The target is the ZAD domain of the Drosophila melanogaster zinc finger protein indra.

Target sequence: VRCDHCGTSQGSKSVFSGQKVFLGRKITDVLETITHRSIPSSLPIKICFVCTSTFMSSAALIEKVRETVDRVQEQ

Starting antibody Fv, with its heavy chain (HC) and light chain (LC) each numbered sequentially: VH: QVQLVQSGAEVKKPGASVKVSCKASGYSSTNYVMHWVRQAPGQGLEWMGYIFLNNGVAKYNEKFKGKATMTSDTSASTAYMELSSLRSDDTAVYYCARTDLSEGPYMDYWGQGTTVTVSS VL: DIVMTQSPSTLSASVGDRVTITCKASQSVESYLAWYQQKPGKAPKLLISDATSLESGVPSRFSGSGSGTEFTLTISSLQPDDFATYFCQQIYGLPSTFGQGTKLEIK

The two are predicted to dock like this:
């Protein structure tokens, strides 16, 4: 199975659909955080573990930066 | 072979802080997550949060926000957890455990645990 | 938080017995469930991932089943080495949560 983001061929077990959960978070929710767009649960995207982990860490960073901006705005 | 080695046991007084380390070896990937899990004496396991080793960003169990601070040194393959304002009920064994991001979300290797004892 | 409830809390059994430990989730965790074995003074050891997948090096007498809200760990023929405490863990939602544990005692 080929990852839709990086194009690398992967075993089917190493590729996530958008409805899967990884590290306690749904992949479509992670994609929504990164893209700032609504992502349908039926989106036929397939993403390898490496790309998924990158998306997870990126989404976490975005959320932390958002918290920082919100905190400063409340001062 | 994957191996997680934690820092040694600590005895602290209430109000002090402690920093526990967890060094990973035998793993060639740079992309993994380190979890921290505590176990009070005679008690079950409690997930505290995880940290991405590649960018140092952490996700915390809300229960431990303000108590625990997780950091990392990616070049040393080491994760850290600092506990502040220690109380007697922080006495526990603290484990690190990793998730191999190429295999899935499960904690497949655990450190040996670090006993933190808080007593006056 | 998703609450994981194990039963029984303590189980006494003899070598050779078939034993079953149950884990119930307060809401569906789909198949995002792990089982761990912990011996006194040792770190937990992952036995089962994805509710049913046996980890490498784990004896085949261990098996997992279930999905959604109810899961079981089965030891088909109990061995002396199986004396330990067993925990389930959901990794469906944050915070990840563990069951309270089941202590398996050998008669």
């Amino acid at each position: 199975v080929r990852c839709d983001h990086c194009g690398t061929s992967q075993g089917s077990k190493s590729v996530f659909s958008g409805q899967k959960v990884f590290l306690g978070r749904k992949i479509t929710d992670v994609l929504e955080t990164i893209t700032h767009r609504s992502i349908p649960s039926s989106l036929p995207i397939k993403i390898c573990f490496v790309c998924t982990s990158t998306f997870m860490s990126s989404a976490a960073l975005i959320e932390k930066v958002r918290e920082t901006v919100d905190r400063v705005q409340e001062q | 072979q994957v191996q997680l080695v934690q820092s040694g046991a600590e005895v602290k007084k209430p109000g002090a802080s402690v920093k526990v380390s967890c060094k990973a070896s035998g793993y060639s990937s740079t992309n993994y997550v380190m979890h921290w899990v505590r176990q009070a004496p005679g008690q079950g396991l409690e997930w505290m949060g995880y940290i991405f080793l590649n960018n140092g960003v952490a996700k915390y169990n809300e229960k431990f926000k303000g108590k625990a601070t997780m950091t990392s040194d990616t070049s040393a393959s080491t994760a850290y957890m600092e506990l502040s304002s220690l109380r007697s009920d922080d006495t526990a064994v603290y484990y690190c455990a990793r998730t191999d991001l190429s295999e899935g979300p499960y904690m497949d290797y655990w450190g040996q645990g670090t006993t933190v004892t808080v007593s006056s | 938080d998703i609450v994981m409830t194990q039963s029984p809390s303590t189980l006494s059994a003899s070598v050779g017995d078939r034993v079953t430990i149950t884990c119930k989730a307060s809401q569906s965790v789909e198949s995002y469930l792990a089982w761990y074995q912990q011996k006194p003074g040792k770190a937990p050891k992952l036995l089962i991932s994805d509710a049913t997948s046996l980890e490498s090096g784990v004896p085949s007498r261990f098996s997992g089943s279930g999905s959604g809200t109810e899961f079981t760990l089965t030891i088909s023929s109990l061995q002396p080495d199986d004396f330990a405490t067993y925990f389930c863990q959901q990794i469906y939602g944050l915070p990840s949560t563990f069951g309270q544990g089941t202590k398996l005692e050998i008669k």

All structures and effects on binding are computed by a predictive model, and none is measured.

## Variant 1

The pair HC S102I and LC Y32M is predicted to destabilize the complex relative to the starting design. HC I102 rests against target V50, whereas the serine only grazes target F49. LC M32 still packs against target V21 but cannot reproduce the tyrosine's hydrogen bond to its backbone. That loss may outweigh the added packing, and the starting design remains the parent sequence.

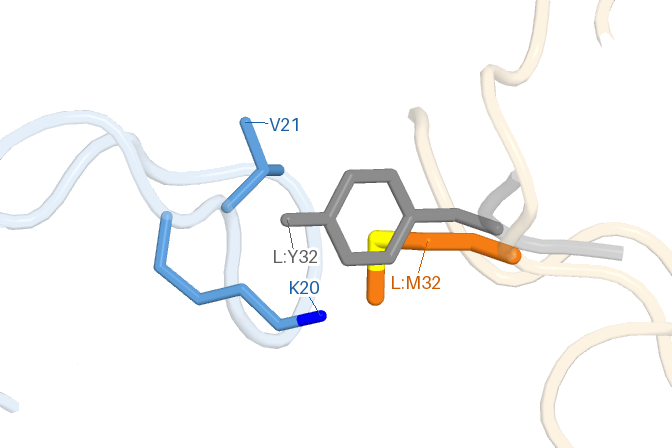
LC Y32M is shown with target K20 and V21, with the old side chain in gray, the new one in orange and target residues in blue. Each close-up shows one of several predicted models, with close polar atoms joined by dashes; a bond that most other predictions lack is treated as absent in the text.

## Variant 2

Together, HC G104S, LC Y32N and LC Y92P are predicted to destabilize the complex greatly and are discarded. HC S104 reaches target F49, while LC N32 trades the tyrosine's contacts with target V21 for contacts with K20. LC P92 stays against target V21 and adds a backbone hydrogen bond with G24. Elsewhere, HC K59 loses its salt bridge to target E63. Removing both aromatic rings from target V21 is a plausible cause.

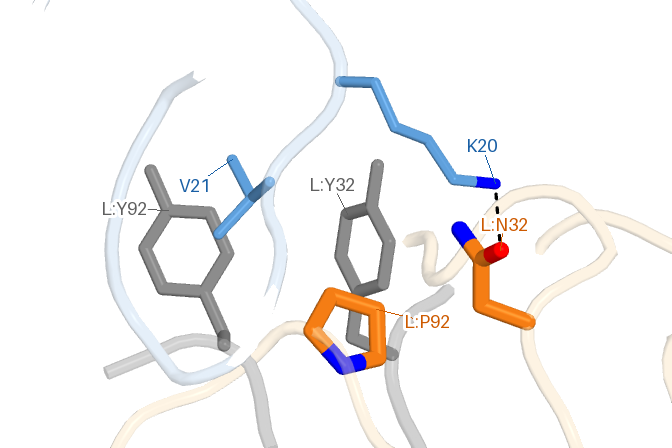
LC Y92P and LC Y32N are shown with target K20 and V21.

## Variant 3

HC H35Y with HC N55S is predicted to destabilize the complex, so the parent sequence stands. The larger HC Y35 packs against target L23, but HC Y50 loses its hydrogen bond to that residue's backbone. HC S55 still bonds to target S57, though no longer to the backbone as the asparagine does. Either lost bond could contribute.

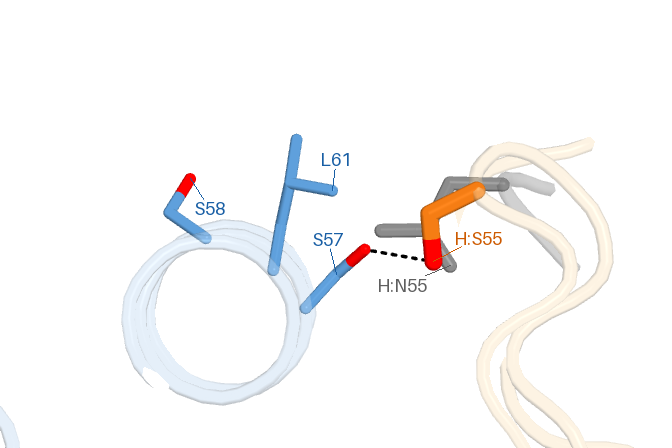
HC N55S is shown with target S57, S58 and L61.

## Variant 4

HC S102M and LC L94Y leave predicted stability about the same and are not adopted. HC M102 turns a marginal contact with target F49 into packing, whereas LC Y94 only brushes target L23 and G24, giving up the leucine's closer contact with G24. The gain and loss may cancel.

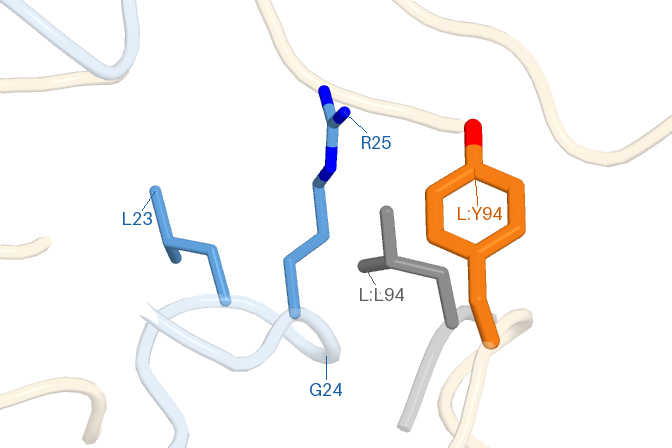
LC L94Y is shown with target L23, G24 and R25.

## Variant 5

Combining HC N54H, HC S102V and LC Y32I is predicted to destabilize the complex, and none is kept. HC position 54 remains peripheral, and HC V102 gains packing against target F49. LC I32 touches target V21 without the tyrosine's backbone hydrogen bond. As in variant 1, hydrophobic contact alone appears to be a poor substitute for this tyrosine.

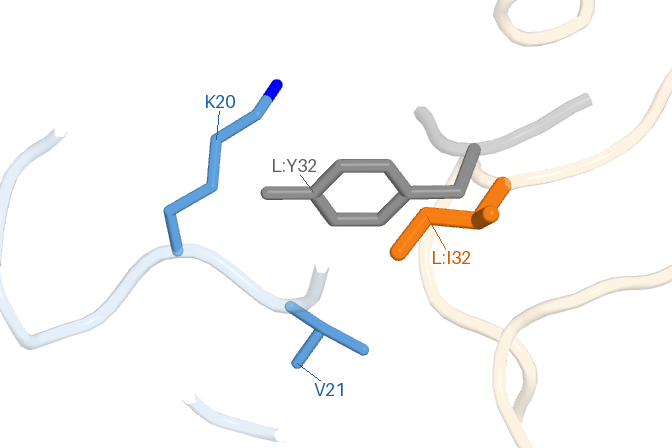
LC Y32I is shown with target K20 and V21.

## Variant 6

The single mutation HC N31H is predicted to stabilize the complex and enters the parent sequence. The asparagine scarcely reaches target S53, while the histidine hydrogen-bonds to it and packs against target F49, V50 and S53. HC S102 also settles against target F49. A flat ring with polar nitrogens probably suits this stretch of helix, where hydrophobic side chains lie beside a hydroxyl.

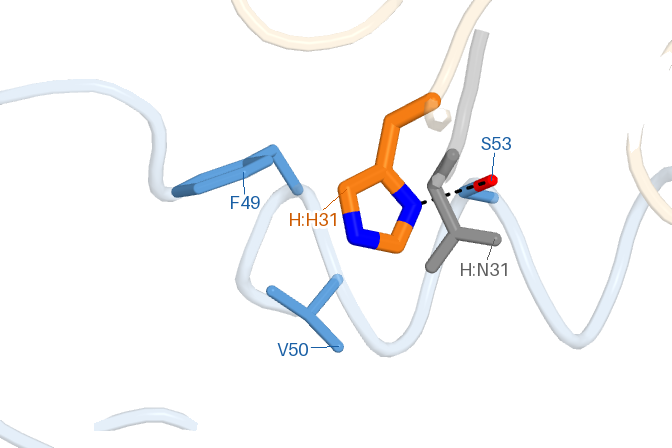
HC N31H is shown with target F49, V50 and S53.

## Variant 7

HC N54D, LC E30S and LC S31D have little net effect on predicted stability and are not carried forward. HC D54 preserves the hydrogen bond that the asparagine makes to target S57 in the parent sequence. Neither LC position contacts the target consistently before or after mutation, which may explain the tolerance.

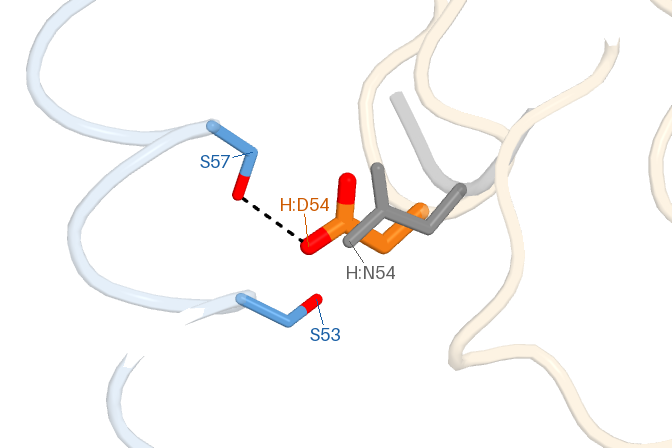
HC N54D is shown with target S53 and S57.

## Variant 8

A large destabilization is predicted for HC L101I with LC Y92P, and both are dropped. HC I101 keeps the leucine's contacts with target L23 and S53 but loses F22, and LC P92 only skims target V21, where the tyrosine packs. HC H31 also loses contact with target F49 and V50. Isoleucine branches close to the backbone and proline restricts it, so either could alter how its loop fits.

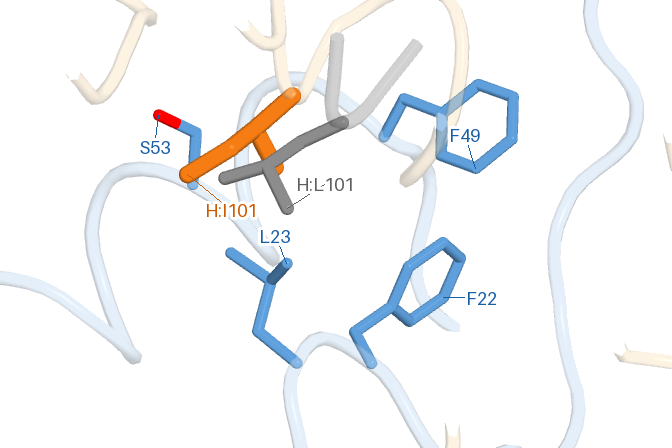
HC L101I is shown with target F22, L23, F49 and S53.

## Variant 9

On its own, HC H35Y is predicted to leave stability essentially unchanged and is not retained. The tyrosine packs against target L23, which the histidine hardly reaches, but HC V33 loses its own contact there, so one contact seems to replace another. This points to HC N55S as the liability in variant 3, although the parent sequences differ.

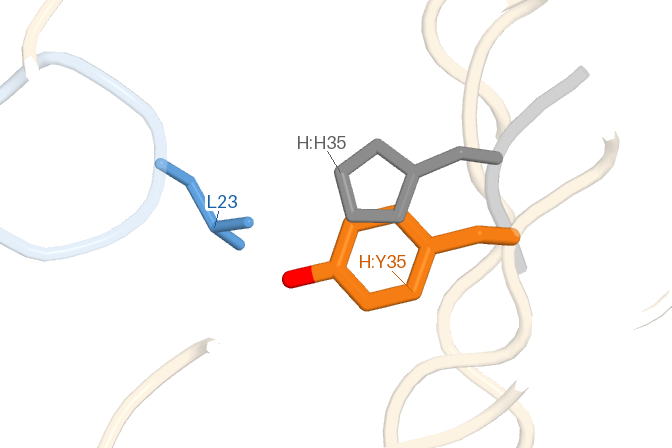
HC H35Y is shown with target L23.

## Variant 10

HC F52Y, HC V57W and HC L101I are predicted to destabilize the complex strongly, leaving the parent sequence in place. HC F52 spans target L23, M56, S57 and A60, but the tyrosine retains only A60. HC W57 gains target R25 and E63 while losing L61, and HC I101 keeps the leucine's partners. The binder shifts on the target, suggesting that the added hydroxyl or the bulky indole does not fit the original arrangement.

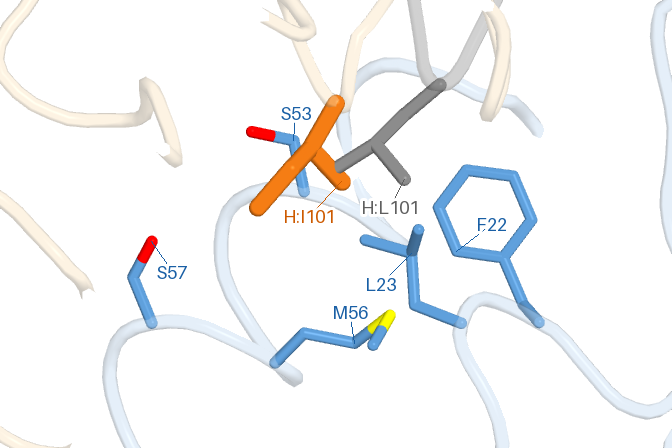
HC L101I is shown with target F22, L23, S53, M56 and S57.

## Variant 11

HC G104S, HC P105N and LC L94Q are predicted to stabilize the complex slightly, and all three join the parent sequence. HC N105 preserves the proline's packing against target F22 and adds hydrogen bonds to the backbone of V21 and L23. LC Q94 replaces packing against target L23 with a bond to its backbone, while HC S104 stays marginal. Amide side chains plausibly suit this loop's exposed backbone, although no mutation is tested alone.

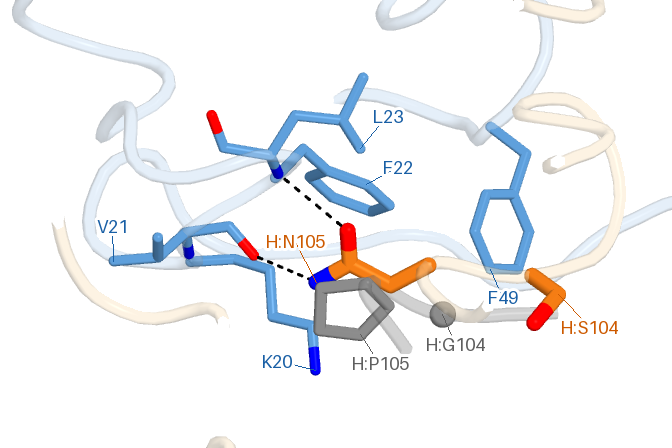
HC P105N and HC G104S are shown with target K20, V21, F22, L23 and F49.

## Variant 12

Adding HC Y32D and LC G93R is predicted to stabilize the complex, giving a new parent sequence. HC position 32 has no persistent target contact with either side chain, and LC position 93 only grazes target G24 in both forms. Elsewhere, HC L101 gains packing against target M56, and LC I91 loses a backbone hydrogen bond with target G24. These contacts do not readily explain the improvement.

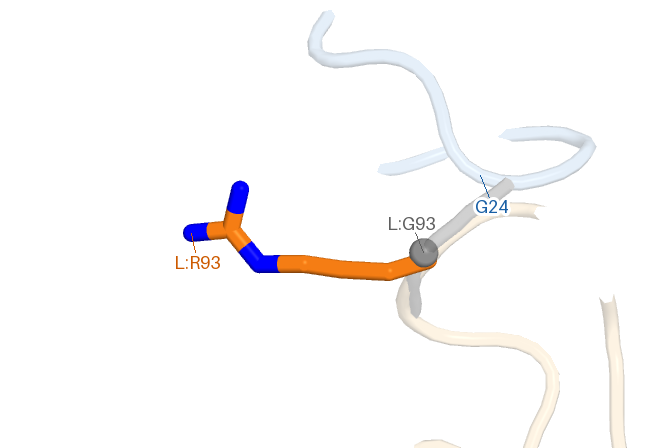
LC G93R is shown with target G24.

## Variant 13

The reversion LC R93G makes little difference to predicted stability, so the parent sequence keeps the arginine. Both residues make only glancing contact with target G24. The arginine thus appears dispensable, implying that HC Y32D supplies most of the gain in variant 12, perhaps indirectly through loop shape or charge.

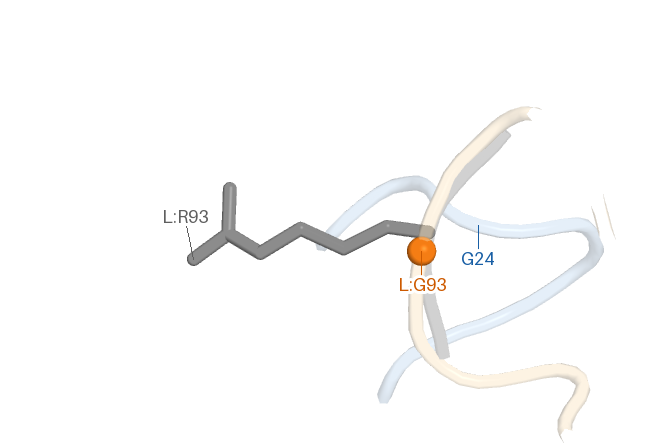
LC R93G is shown with target G24.

## Variant 14

HC F52T, HC V57Y and HC N105F are predicted to destabilize the complex severely and are rejected. The binder cannot be placed reliably on the target, so the new contacts are unknown. Threonine is probably too small to cover the four target residues that HC F52 touches, and tyrosine may crowd the valine's site at target A60, L61 and K64. Phenylalanine also lacks the hydrogen-bonding amide of HC N105.

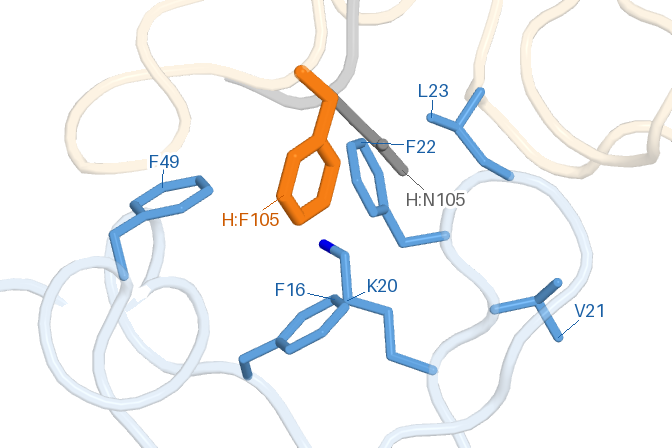
HC N105F is shown with target F16, K20, V21, F22, L23 and F49.

## Final design and target preferences

The best design is variant 12, which carries HC N31H, Y32D, G104S and P105N with LC G93R and L94Q. Its interface is modelled with confidence, and its complex is predicted to be far more stable than the starting one.

Final sequence: VH: QVQLVQSGAEVKKPGASVKVSCKASGYSSTHDVMHWVRQAPGQGLEWMGYIFLNNGVAKYNEKFKGKATMTSDTSASTAYMELSSLRSDDTAVYYCARTDLSESNYMDYWGQGTTVTVSS VL: DIVMTQSPSTLSASVGDRVTITCKASQSVESYLAWYQQKPGKAPKLLISDATSLESGVPSRFSGSGSGTEFTLTISSLQPDDFATYFCQQIYRQPSTFGQGTKLEIK

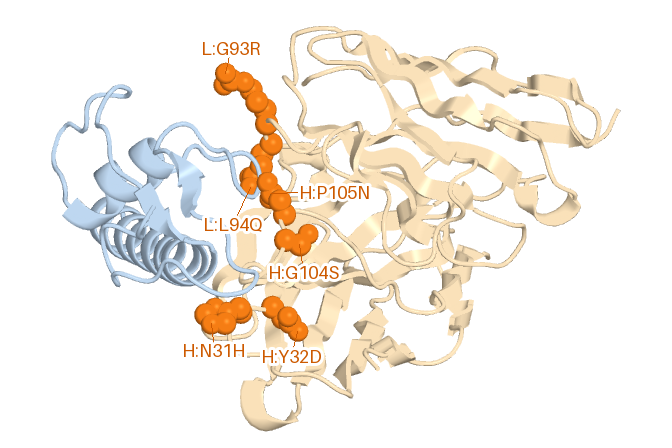
The whole final complex is shown with the target in pale blue, the binder in pale orange and side chains that differ from the start as orange spheres.

At the target loop from K20 to G24, the predictions favor hydrophobic packing combined with hydrogen bonds to the backbone. HC V33, Y50, F52 and L101 surround target L23, and the tyrosines at LC 32 and 92 cover target V21. LC Y32 also bonds to the loop backbone, as do the amides at HC 105 and LC 94, which arrive together with HC S104 for a small predicted gain.

Along the target helix, the clearest predicted preference is histidine at HC 31, beside target S53. The favored designs also keep phenylalanine at HC 52, a compact valine at HC 57, hydrogen-bonding side chains at HC 54 and 55 facing target S57, and HC K59 paired with target E63. Aspartate at HC 32 appears helpful without a steady contact.

The predictions argue against replacing LC Y32 or HC N55, placing proline at LC 92 or isoleucine at HC 101, and changing HC F52 while enlarging HC V57. Each of these cautions rests on variants with several mutations, so the individual costs remain uncertain.